Side-chain substitutions in a nanobody directed at Cas2

The site on the CRISPR-associated endoribonuclease Cas2 from Pyrodictiaceae posed a mixed chemical problem. Its helices placed leucine, methionine and alanine among arginines and lysines, so a binder had to cover nonpolar surface while accommodating the positive charges around it.

Target sequence: MIVIVAYDISDDYKRDRAAKLLLSMGFQRIQRSLYAARGGREKARQVAAALKRIIDPVTDRVDIILVHDHTWETRIVIGEGANIPGAKPKPGVTLA

Starting nanobody (VHH): EVQLVESGGGLVQAGGSLRLSCVASGITFYYDFHAWYRQPPGNERDWVATIFDDLTIYADSVKGRFTVSRDNAKNTLYLQMNSLEPEDTATYYCWDGDSKIWGQGTLVTVSS

Modelled complex:
């Protein structure tokens, strides 16, 4: 299973803390506010509980999505993402 | 110049305990985000625990047996490992959230 975390956090300090939390838990940065890591429902619950301590529940939003490894590994990627901080370069998938 | 050095690994019988240390040099640990990871032989690196502010978070496989803590005076992160099982055999790494660096690791072997 792959845990995918997408967030929209207004405050810069809280947004930086959310990113550090995810990195500390083994997440890879896929886009500026999109992270993924191996894990199941327990890891997803732990991330949710930790992010609840960081975000403003009125202004902010976090979506946590579980997918199978194959679904994640065969996703279509367009563009190099050179401006994404800390993200691993990944070749774009040719549109077919 | 910025380094994290893990120590305290070794051979221990199942049911035993070990305390790992991670000493930082070239940086000061902040009271922000730090983590422990482990890499079992022939497997990928797995998250073990995270500490930030007054919160500690543990992987389900170690919850209730492992405790992470910090000692700012010694610039050191600790992992107390109790009730060790053979499945805990791995190289253990610490991680720092500000520098985003890893240590070189310390080997823990748990015999049955």
């Amino acid at each position: 299973m792959i845990v995918i975390v997408a967030y929209d956090i207004s405050d810069d300090y809280k947004r930086d803390r959310a990113a550090k939390l995810l990195l500390s838990m083994g997440f890879q940065r896929i886009q500026r506010s999109l992270y993924a890591a191996r894990g199941g429902r327990e890891k997803a619950r732990q991330v949710a509980a930790a992010l609840k301590r960081i975000i403003d529940p009125v202004t902010d939003r976090v979506d946590i999505i579980l997918v199978h490894d194959h679904t994640w590994e065969t996703r279509i990627v367009i563009g190099e993402g050179a401006n994404i901080p800390g993200a691993k370069p990944k070749p774009g998938v040719t549109l077919a | 110049e910025v380094q994290l050095v893990e120590s305290g690994g070794g051979l221990v019988q199942a049911g035993g305990s070990l305390r790992l240390s991670c000493v930082a040099s070239g940086i000061t640990f902040y009271y922000d985000f730090h983590a422990w990871y482990r890499q079992p032989p022939g497997n990928e690196r797995d998250w073990v625990a995270t500490i930030f502010d007054d919160l500690t978070i543990y992987a389900d496989s170690v919850k209730g047996r492992f405790t992470v803590s910090r000692d700012n005076a010694k610039n050191t992160l600790y992992l107390q490992m109790n009730s060790l099982e053979p499945e805990d055999t791995a190289t253990y790494y610490c991680w720092d959230g500000d520098s985003k660096i890893w240590g070189q690791g310390t080997l823990v072997t748990v015999s049955s």

Residues were numbered sequentially along each chain, without an antibody numbering scheme. All structures and binding effects described here were computed, and none was measured.

In the starting model, the binder's CDR1 lay against target residues 17 to 24, CDR2 reached across to Gln46, Ala50 and Arg53, and CDR3 touched Leu23 and Ser24. Framework residues Tyr37 and Trp47 also met the target. A script chose the substitutions, and each candidate was built on and compared with the working design, meaning the best design up to that point.

Candidate 1. Asp53Trp replaced a CDR2 aspartate that formed a salt bridge with target Arg17. Following this substitution, the complex showed greatly impaired predicted binding. The tryptophan found no stable contact, and binder Phe52 shifted from target Leu21 to Arg17. Losing the charge pair and disturbing the neighboring ring probably both contributed. The starting sequence remained the working design.

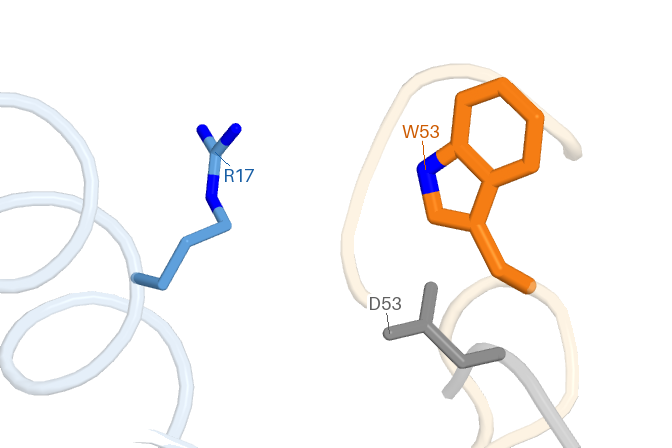
Asp53Trp beside target Arg17, with the old side chain in gray, the new one in orange and the target in blue. Dashes in these pictures mark polar contacts in a single prediction; the description keeps to bonds found in a majority of the models.

Candidate 2. Thr50Ser and Asp54Gln altered CDR2, where Thr50 packed against and hydrogen-bonded to target Ser24, and Asp54 paired with target Arg53. For the binder in complex with the target, the variant was predicted to be strongly affinity-reducing. No reliable binding arrangement emerged. Serine lacks threonine's methyl group and glutamine lacks aspartate's charge, so either loss could have mattered. Neither substitution was kept.

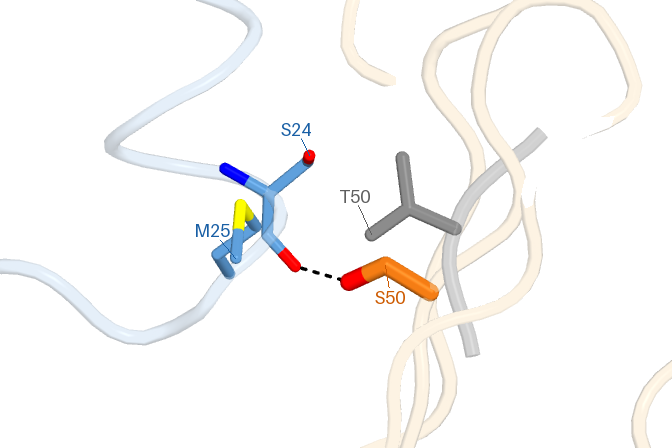
Thr50Ser with target Ser24 and Met25.

Candidate 3. Phe33Tyr, Phe52Tyr and Asp53Ser were combined. Phe33 in CDR1 rested on target Arg17, Lys20 and Leu21, Phe52 on Leu21 and Ala50, and Asp53 paired with Arg17. The model suggested that these substitutions left affinity lower than before. Tyr33 kept its predecessor's contacts and added Ser24, but Tyr52 only grazed Arg17 and Ser53 had no lasting partner. The lost packing and salt bridge were plausible causes, and the set was discarded.

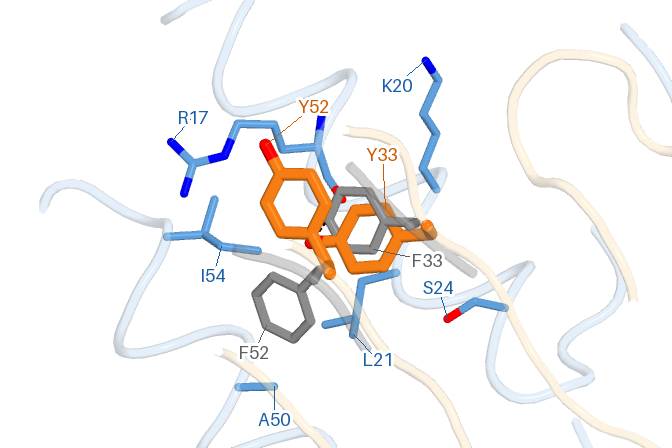
Phe33Tyr and Phe52Tyr among target Arg17, Lys20, Leu21, Ser24, Ala50 and Ile54.

Candidate 4. Tyr31Asn changed a CDR1 residue that had no stable contact with the target. Following the substitution, the complex showed improved predicted binding. Asn31 also stayed off the target, but in the framework Trp47 gained packing against target Lys43, and Lys63 formed a salt bridge with target Glu42. The effect was presumably indirect, perhaps through a change in how the binder sat. This became the working design.

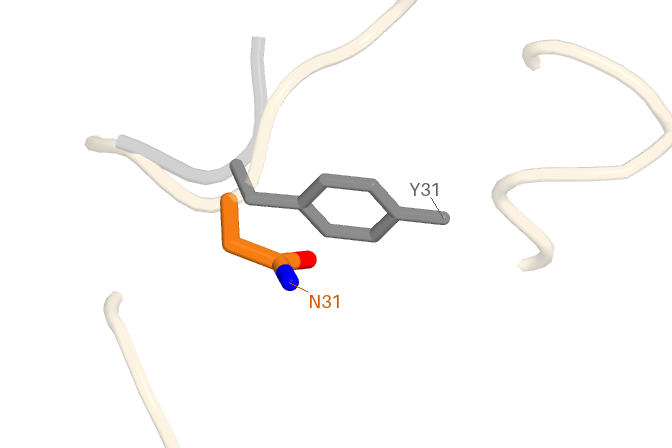
Tyr31Asn, with no target residue close enough to be drawn.

Candidate 5. Ala35Gly removed a CDR1 methyl group lying against target Ser24, and Asp98Thr replaced a CDR3 aspartate paired with target Lys20. The variant was predicted to be strongly affinity-reducing. Gly35 lost the contact, Thr98 offered Lys20 only a hydrogen bond, and binder Leu55 replaced Phe52 against target Ala50. The missing charge or glycine's added flexibility may have been responsible. Both substitutions were dropped.

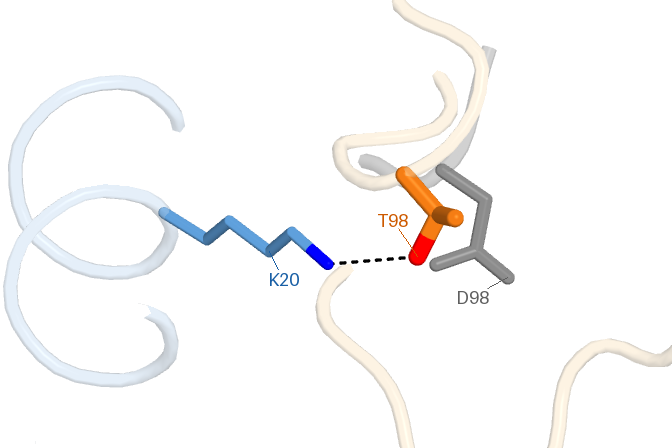
Asp98Thr beside target Lys20.

Candidate 6. Asp32Phe, Asp54Gln and Lys100Arg touched all three CDRs. The aspartates formed salt bridges with target Lys20 and Arg53, respectively, while Lys100 lay against target Leu23. The model suggested that affinity was left far lower than before. Phe32 and Gln54 made no persistent contacts, Arg100 scarcely reached Leu23, and binder Trp47 lost a hydrogen bond to the backbone of target Ser24. Removing two acids opposite a basic surface was a likely cause, and the working design stood.

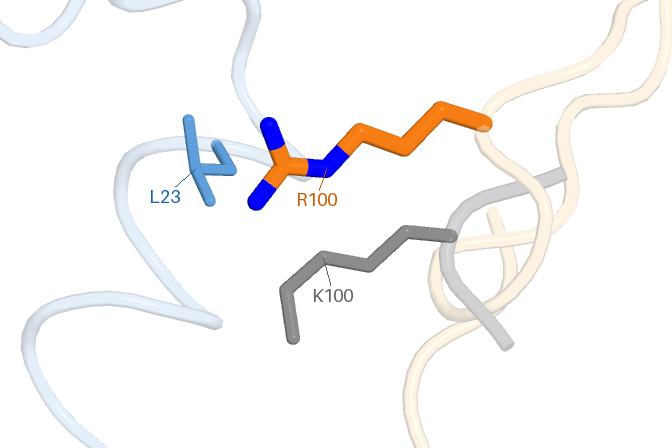
Lys100Arg beside target Leu23.

Candidate 7. Phe52His and Ile57Leu changed two nonpolar CDR2 residues, the first packed against target Leu21 and Ala50, the second against Met25 and Gln46. Following these substitutions, predicted binding was essentially unchanged. Leu57 kept the isoleucine's contacts. His52 gave up the phenylalanine's packing and hydrogen-bonded to target Arg17, which lost its salt bridge to binder Asp53. The new bond may have partly offset those losses. The pair was not adopted.

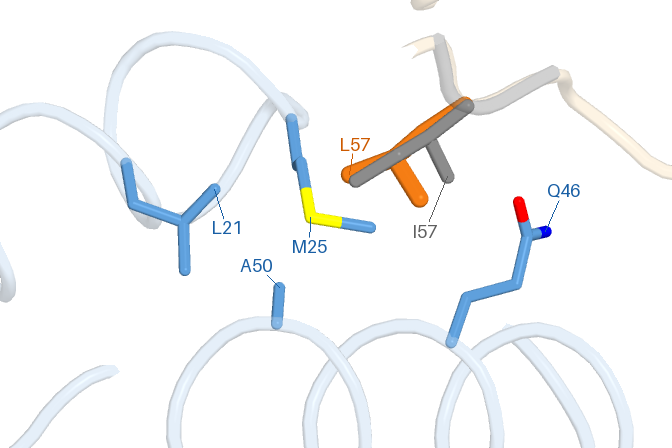
Ile57Leu with target Leu21, Met25, Gln46 and Ala50.

Candidate 8. Phe29Ile and His34Leu, at CDR1 positions without steady target contacts, were combined with Ile57Leu, at the position against target Met25 and Gln46. For the binder in complex with the target, this variant was predicted to be affinity-enhancing. Ile29 and Leu34 stayed off the target, Leu57 preserved the existing contacts, and binder Leu55 gained packing against target Ala50. These small differences did not clearly explain the gain, and no single substitution could be credited. All three were carried forward.

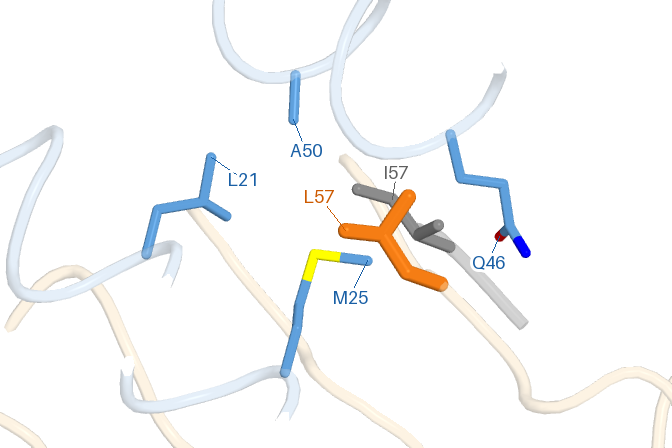
Ile57Leu near target Leu21, Met25, Gln46 and Ala50.

Candidate 9. Trp95Thr shortened a CDR3 side chain that covered target Leu23 and Ser24. The model suggested that this left affinity lower than before. Thr95 made no stable contact, and binder Asp98 lost its salt bridge to target Lys20, although binder Gly97 gained a backbone hydrogen bond with Ser24. The large ring probably both covered target surface and helped position CDR3. Trp95 was retained.

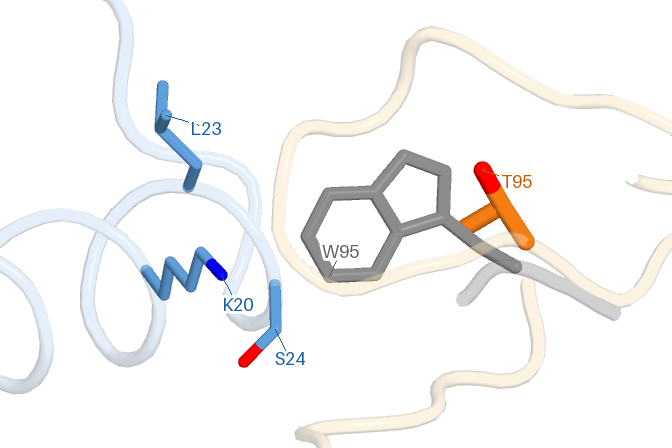
Trp95Thr with target Lys20, Leu23 and Ser24.

Candidate 10. Asp54Tyr, Leu55Gln and Tyr58Val all fell in CDR2. Asp54 paired with target Arg53, Leu55 packed against Ala50 and Arg53, and the Tyr58 backbone hydrogen-bonded to Gln46. Following these substitutions, the complex showed impaired predicted binding. Tyr54 had no steady partner, Gln55 hydrogen-bonded to and lay along Arg53 but left Ala50, and Val58 kept the backbone bond. The added hydrogen bond apparently did not make up for the lost charge pair and nonpolar contact. None of the three was kept.

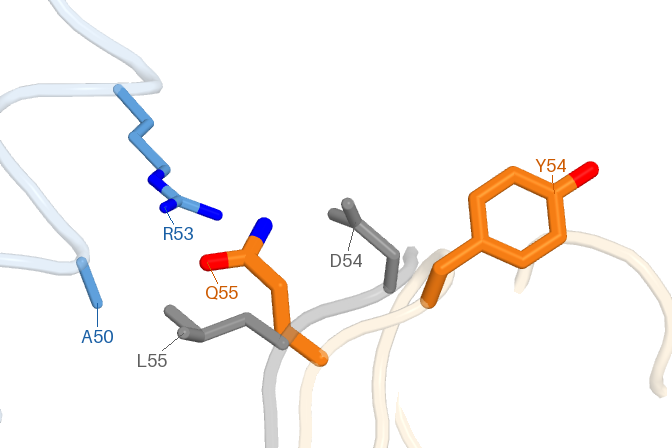
Leu55Gln and Asp54Tyr with target Ala50 and Arg53.

Candidate 11. Leu55Met changed the CDR2 residue against target Ala50 and Arg53, and Gly97Glu added a side chain where CDR3 only brushed target Lys20. The variant was predicted to be affinity-enhancing. Met55 extended its packing to target Ala49. Glu97 lay against target Lys20, Leu23 and Ser24, hydrogen-bonded to the Ser24 backbone and paired with Lys90. Binder Trp95 moved from Leu23 and Ser24 to Lys90, and binder Arg45 formed a backbone hydrogen bond with target Gly92. Broader coverage of the helix and loop may have explained the gain, and both substitutions entered the working design.

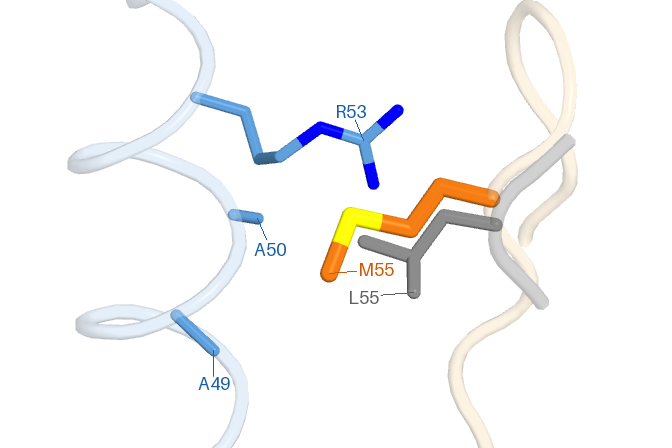
Leu55Met with target Ala49, Ala50 and Arg53.

Candidate 12. Phe33Glu, Ala35Tyr and Tyr58Ser were combined. Phe33 packed against target Arg17, Lys20 and Leu21, Ala35 now only skimmed Ser24, and Tyr58 bonded to Gln46 through its backbone. The model suggested that affinity was left far lower than before, and it gave no dependable arrangement of the complex. Loss of the ring at position 33 or crowding by Tyr35 could have been responsible. The set was rejected.

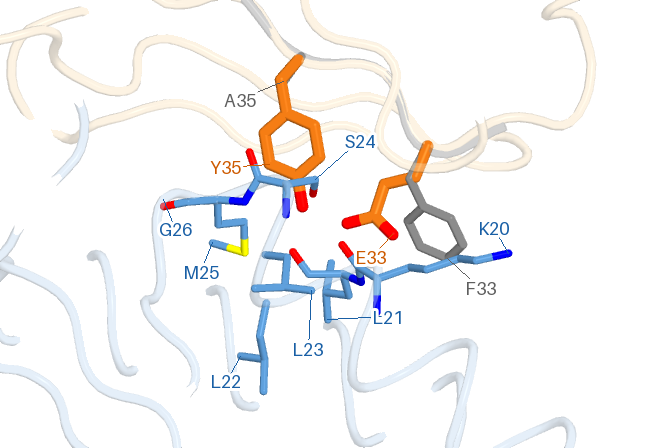
Phe33Glu and Ala35Tyr, overlaid on the working design's pose, with target residues Lys20 through Gly26.

Candidate 13. Glu97Ala truncated the CDR3 glutamate that contacted target Lys20, Leu23, Ser24 and Lys90. Following the substitution, predicted binding was about the same. Ala97 touched only Lys20, and framework contacts with target Gly92 and Val93 were lost. However, binder Trp95 returned to target Leu23, Ala35 settled against Ser24, and Phe33 reached Ile54. The glutamate's salt bridge therefore appeared dispensable, perhaps because other residues compensated. The working design kept Glu97.

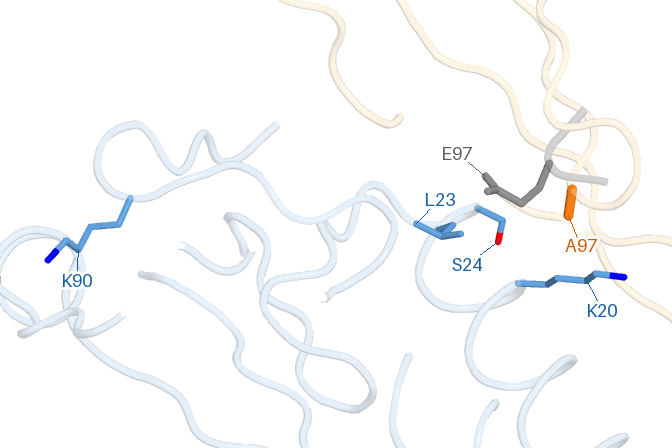
Glu97Ala with target Lys20, Leu23, Ser24 and Lys90.

Candidate 14. Tyr58Asn replaced the CDR2 residue whose backbone hydrogen-bonded to target Gln46. For the binder in complex with the target, this variant was predicted to be roughly affinity-neutral. Asn58 preserved the bond, although binder Met55 lost contact with target Arg53. A main-chain interaction can survive a change of side chain, which probably explained the tolerance. Tyr58 stayed in place.

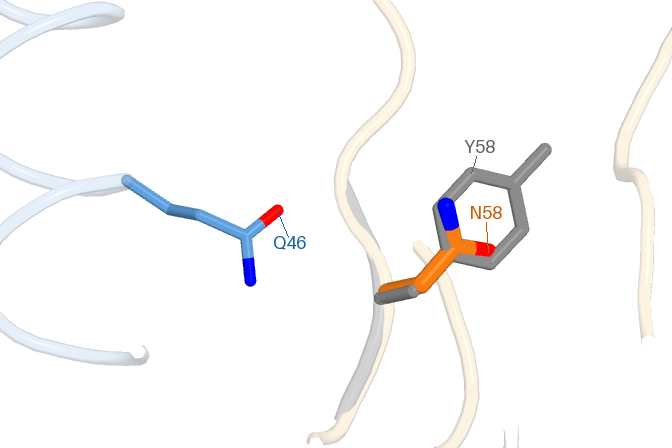
Tyr58Asn beside target Gln46.

Candidate 15. Phe33Arg, Leu57Val and Tyr58His were introduced together. Phe33 lay on target Arg17, Lys20 and Leu21, Leu57 on Met25, Gln46 and Ala50, and the Tyr58 backbone bonded to Gln46. The model suggested that these changes left affinity much lower than before. The binder could not be placed with confidence. Arg33 would have brought positive charge up to two basic target residues, and the shorter Val57 may have packed less well. The working design was unchanged.

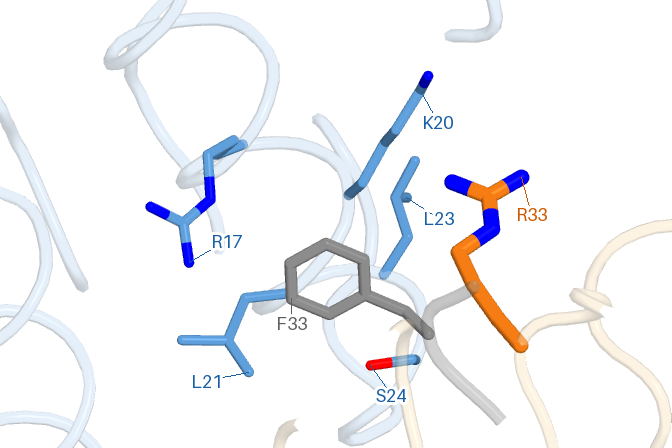
Phe33Arg with target Arg17, Lys20, Leu21, Leu23 and Ser24.

Candidate 16. Phe33Glu and Tyr58Gln again altered the ring on target Arg17, Lys20 and Leu21 and the residue bonded to target Gln46. Following these substitutions, predicted binding was severely impaired, with no well-defined complex. Since position 58 had tolerated asparagine, Phe33Glu was the likelier cause, though it was never tested alone. A complementary charge apparently could not replace a ring covering Leu21 and the hydrocarbon stems of the basic residues. Neither change was retained.

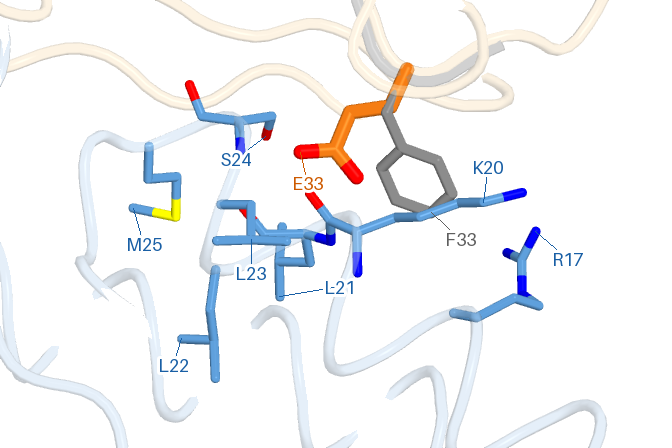
Phe33Glu, overlaid on the working design's pose, with target Arg17 and residues Lys20 through Met25.

Candidate 17. Asp54Asn neutralized the partner of target Arg53, and Leu57Asp replaced the leucine against target Met25, Gln46 and Ala50. The variant was predicted to be strongly affinity-reducing, and its position on the target was unresolved. Removing a salt bridge and placing a carboxylate on largely nonpolar surface were both plausible penalties. The pair was discarded.

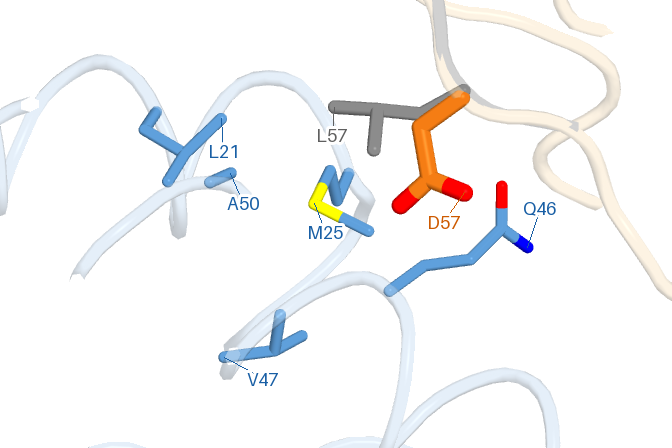
Leu57Asp, overlaid on the working design's pose, with target Leu21, Met25, Gln46, Val47 and Ala50.

The best design overall was candidate 11, which carried Phe29Ile, Tyr31Asn, His34Leu, Leu55Met, Ile57Leu and Gly97Glu. Its predicted binding was far better than that of the starting nanobody, and its interface was modelled with confidence.

Final sequence: EVQLVESGGGLVQAGGSLRLSCVASGITIYNDFLAWYRQPPGNERDWVATIFDDMTLYADSVKGRFTVSRDNAKNTLYLQMNSLEPEDTATYYCWDEDSKIWGQGTLVTVSS

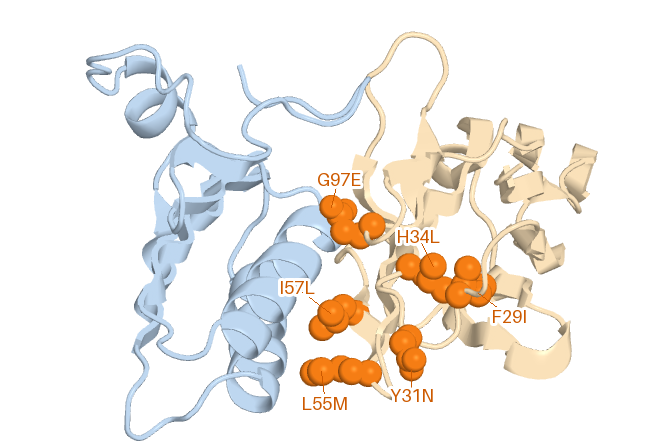
The final complex, with the target in pale blue, the binder in pale orange and the side chains that differ from the start as orange spheres.

Taken together, the predictions favored nonpolar packing bordered by acidic residues. The binder's packing came from an aromatic ring at position 33 over target Arg17, Lys20 and Leu21, Phe52 over Leu21, Ala50 and Ile54, aliphatic side chains at 55 and 57 around Ala50 and Met25, and the bulky Trp95. Binder Asp53, Asp54 and Asp98 paired with target Arg17, Arg53 and Lys20, respectively. Every candidate that replaced one of these aspartates had weaker predicted binding, although only Asp53 was changed alone. Binder Tyr37, Trp47 and Thr50 hydrogen-bonded to the target backbone at and around Ser24.

Positions 58 and 97 of the binder were more permissive, and CDR1 residues outside the interface were worth varying. With the caution that most substitutions were tested in combination, the predictions argued against either charge at position 33, an acid at 57, a small side chain at 95, and neutral replacements for the aspartates facing the target's arginines and lysine.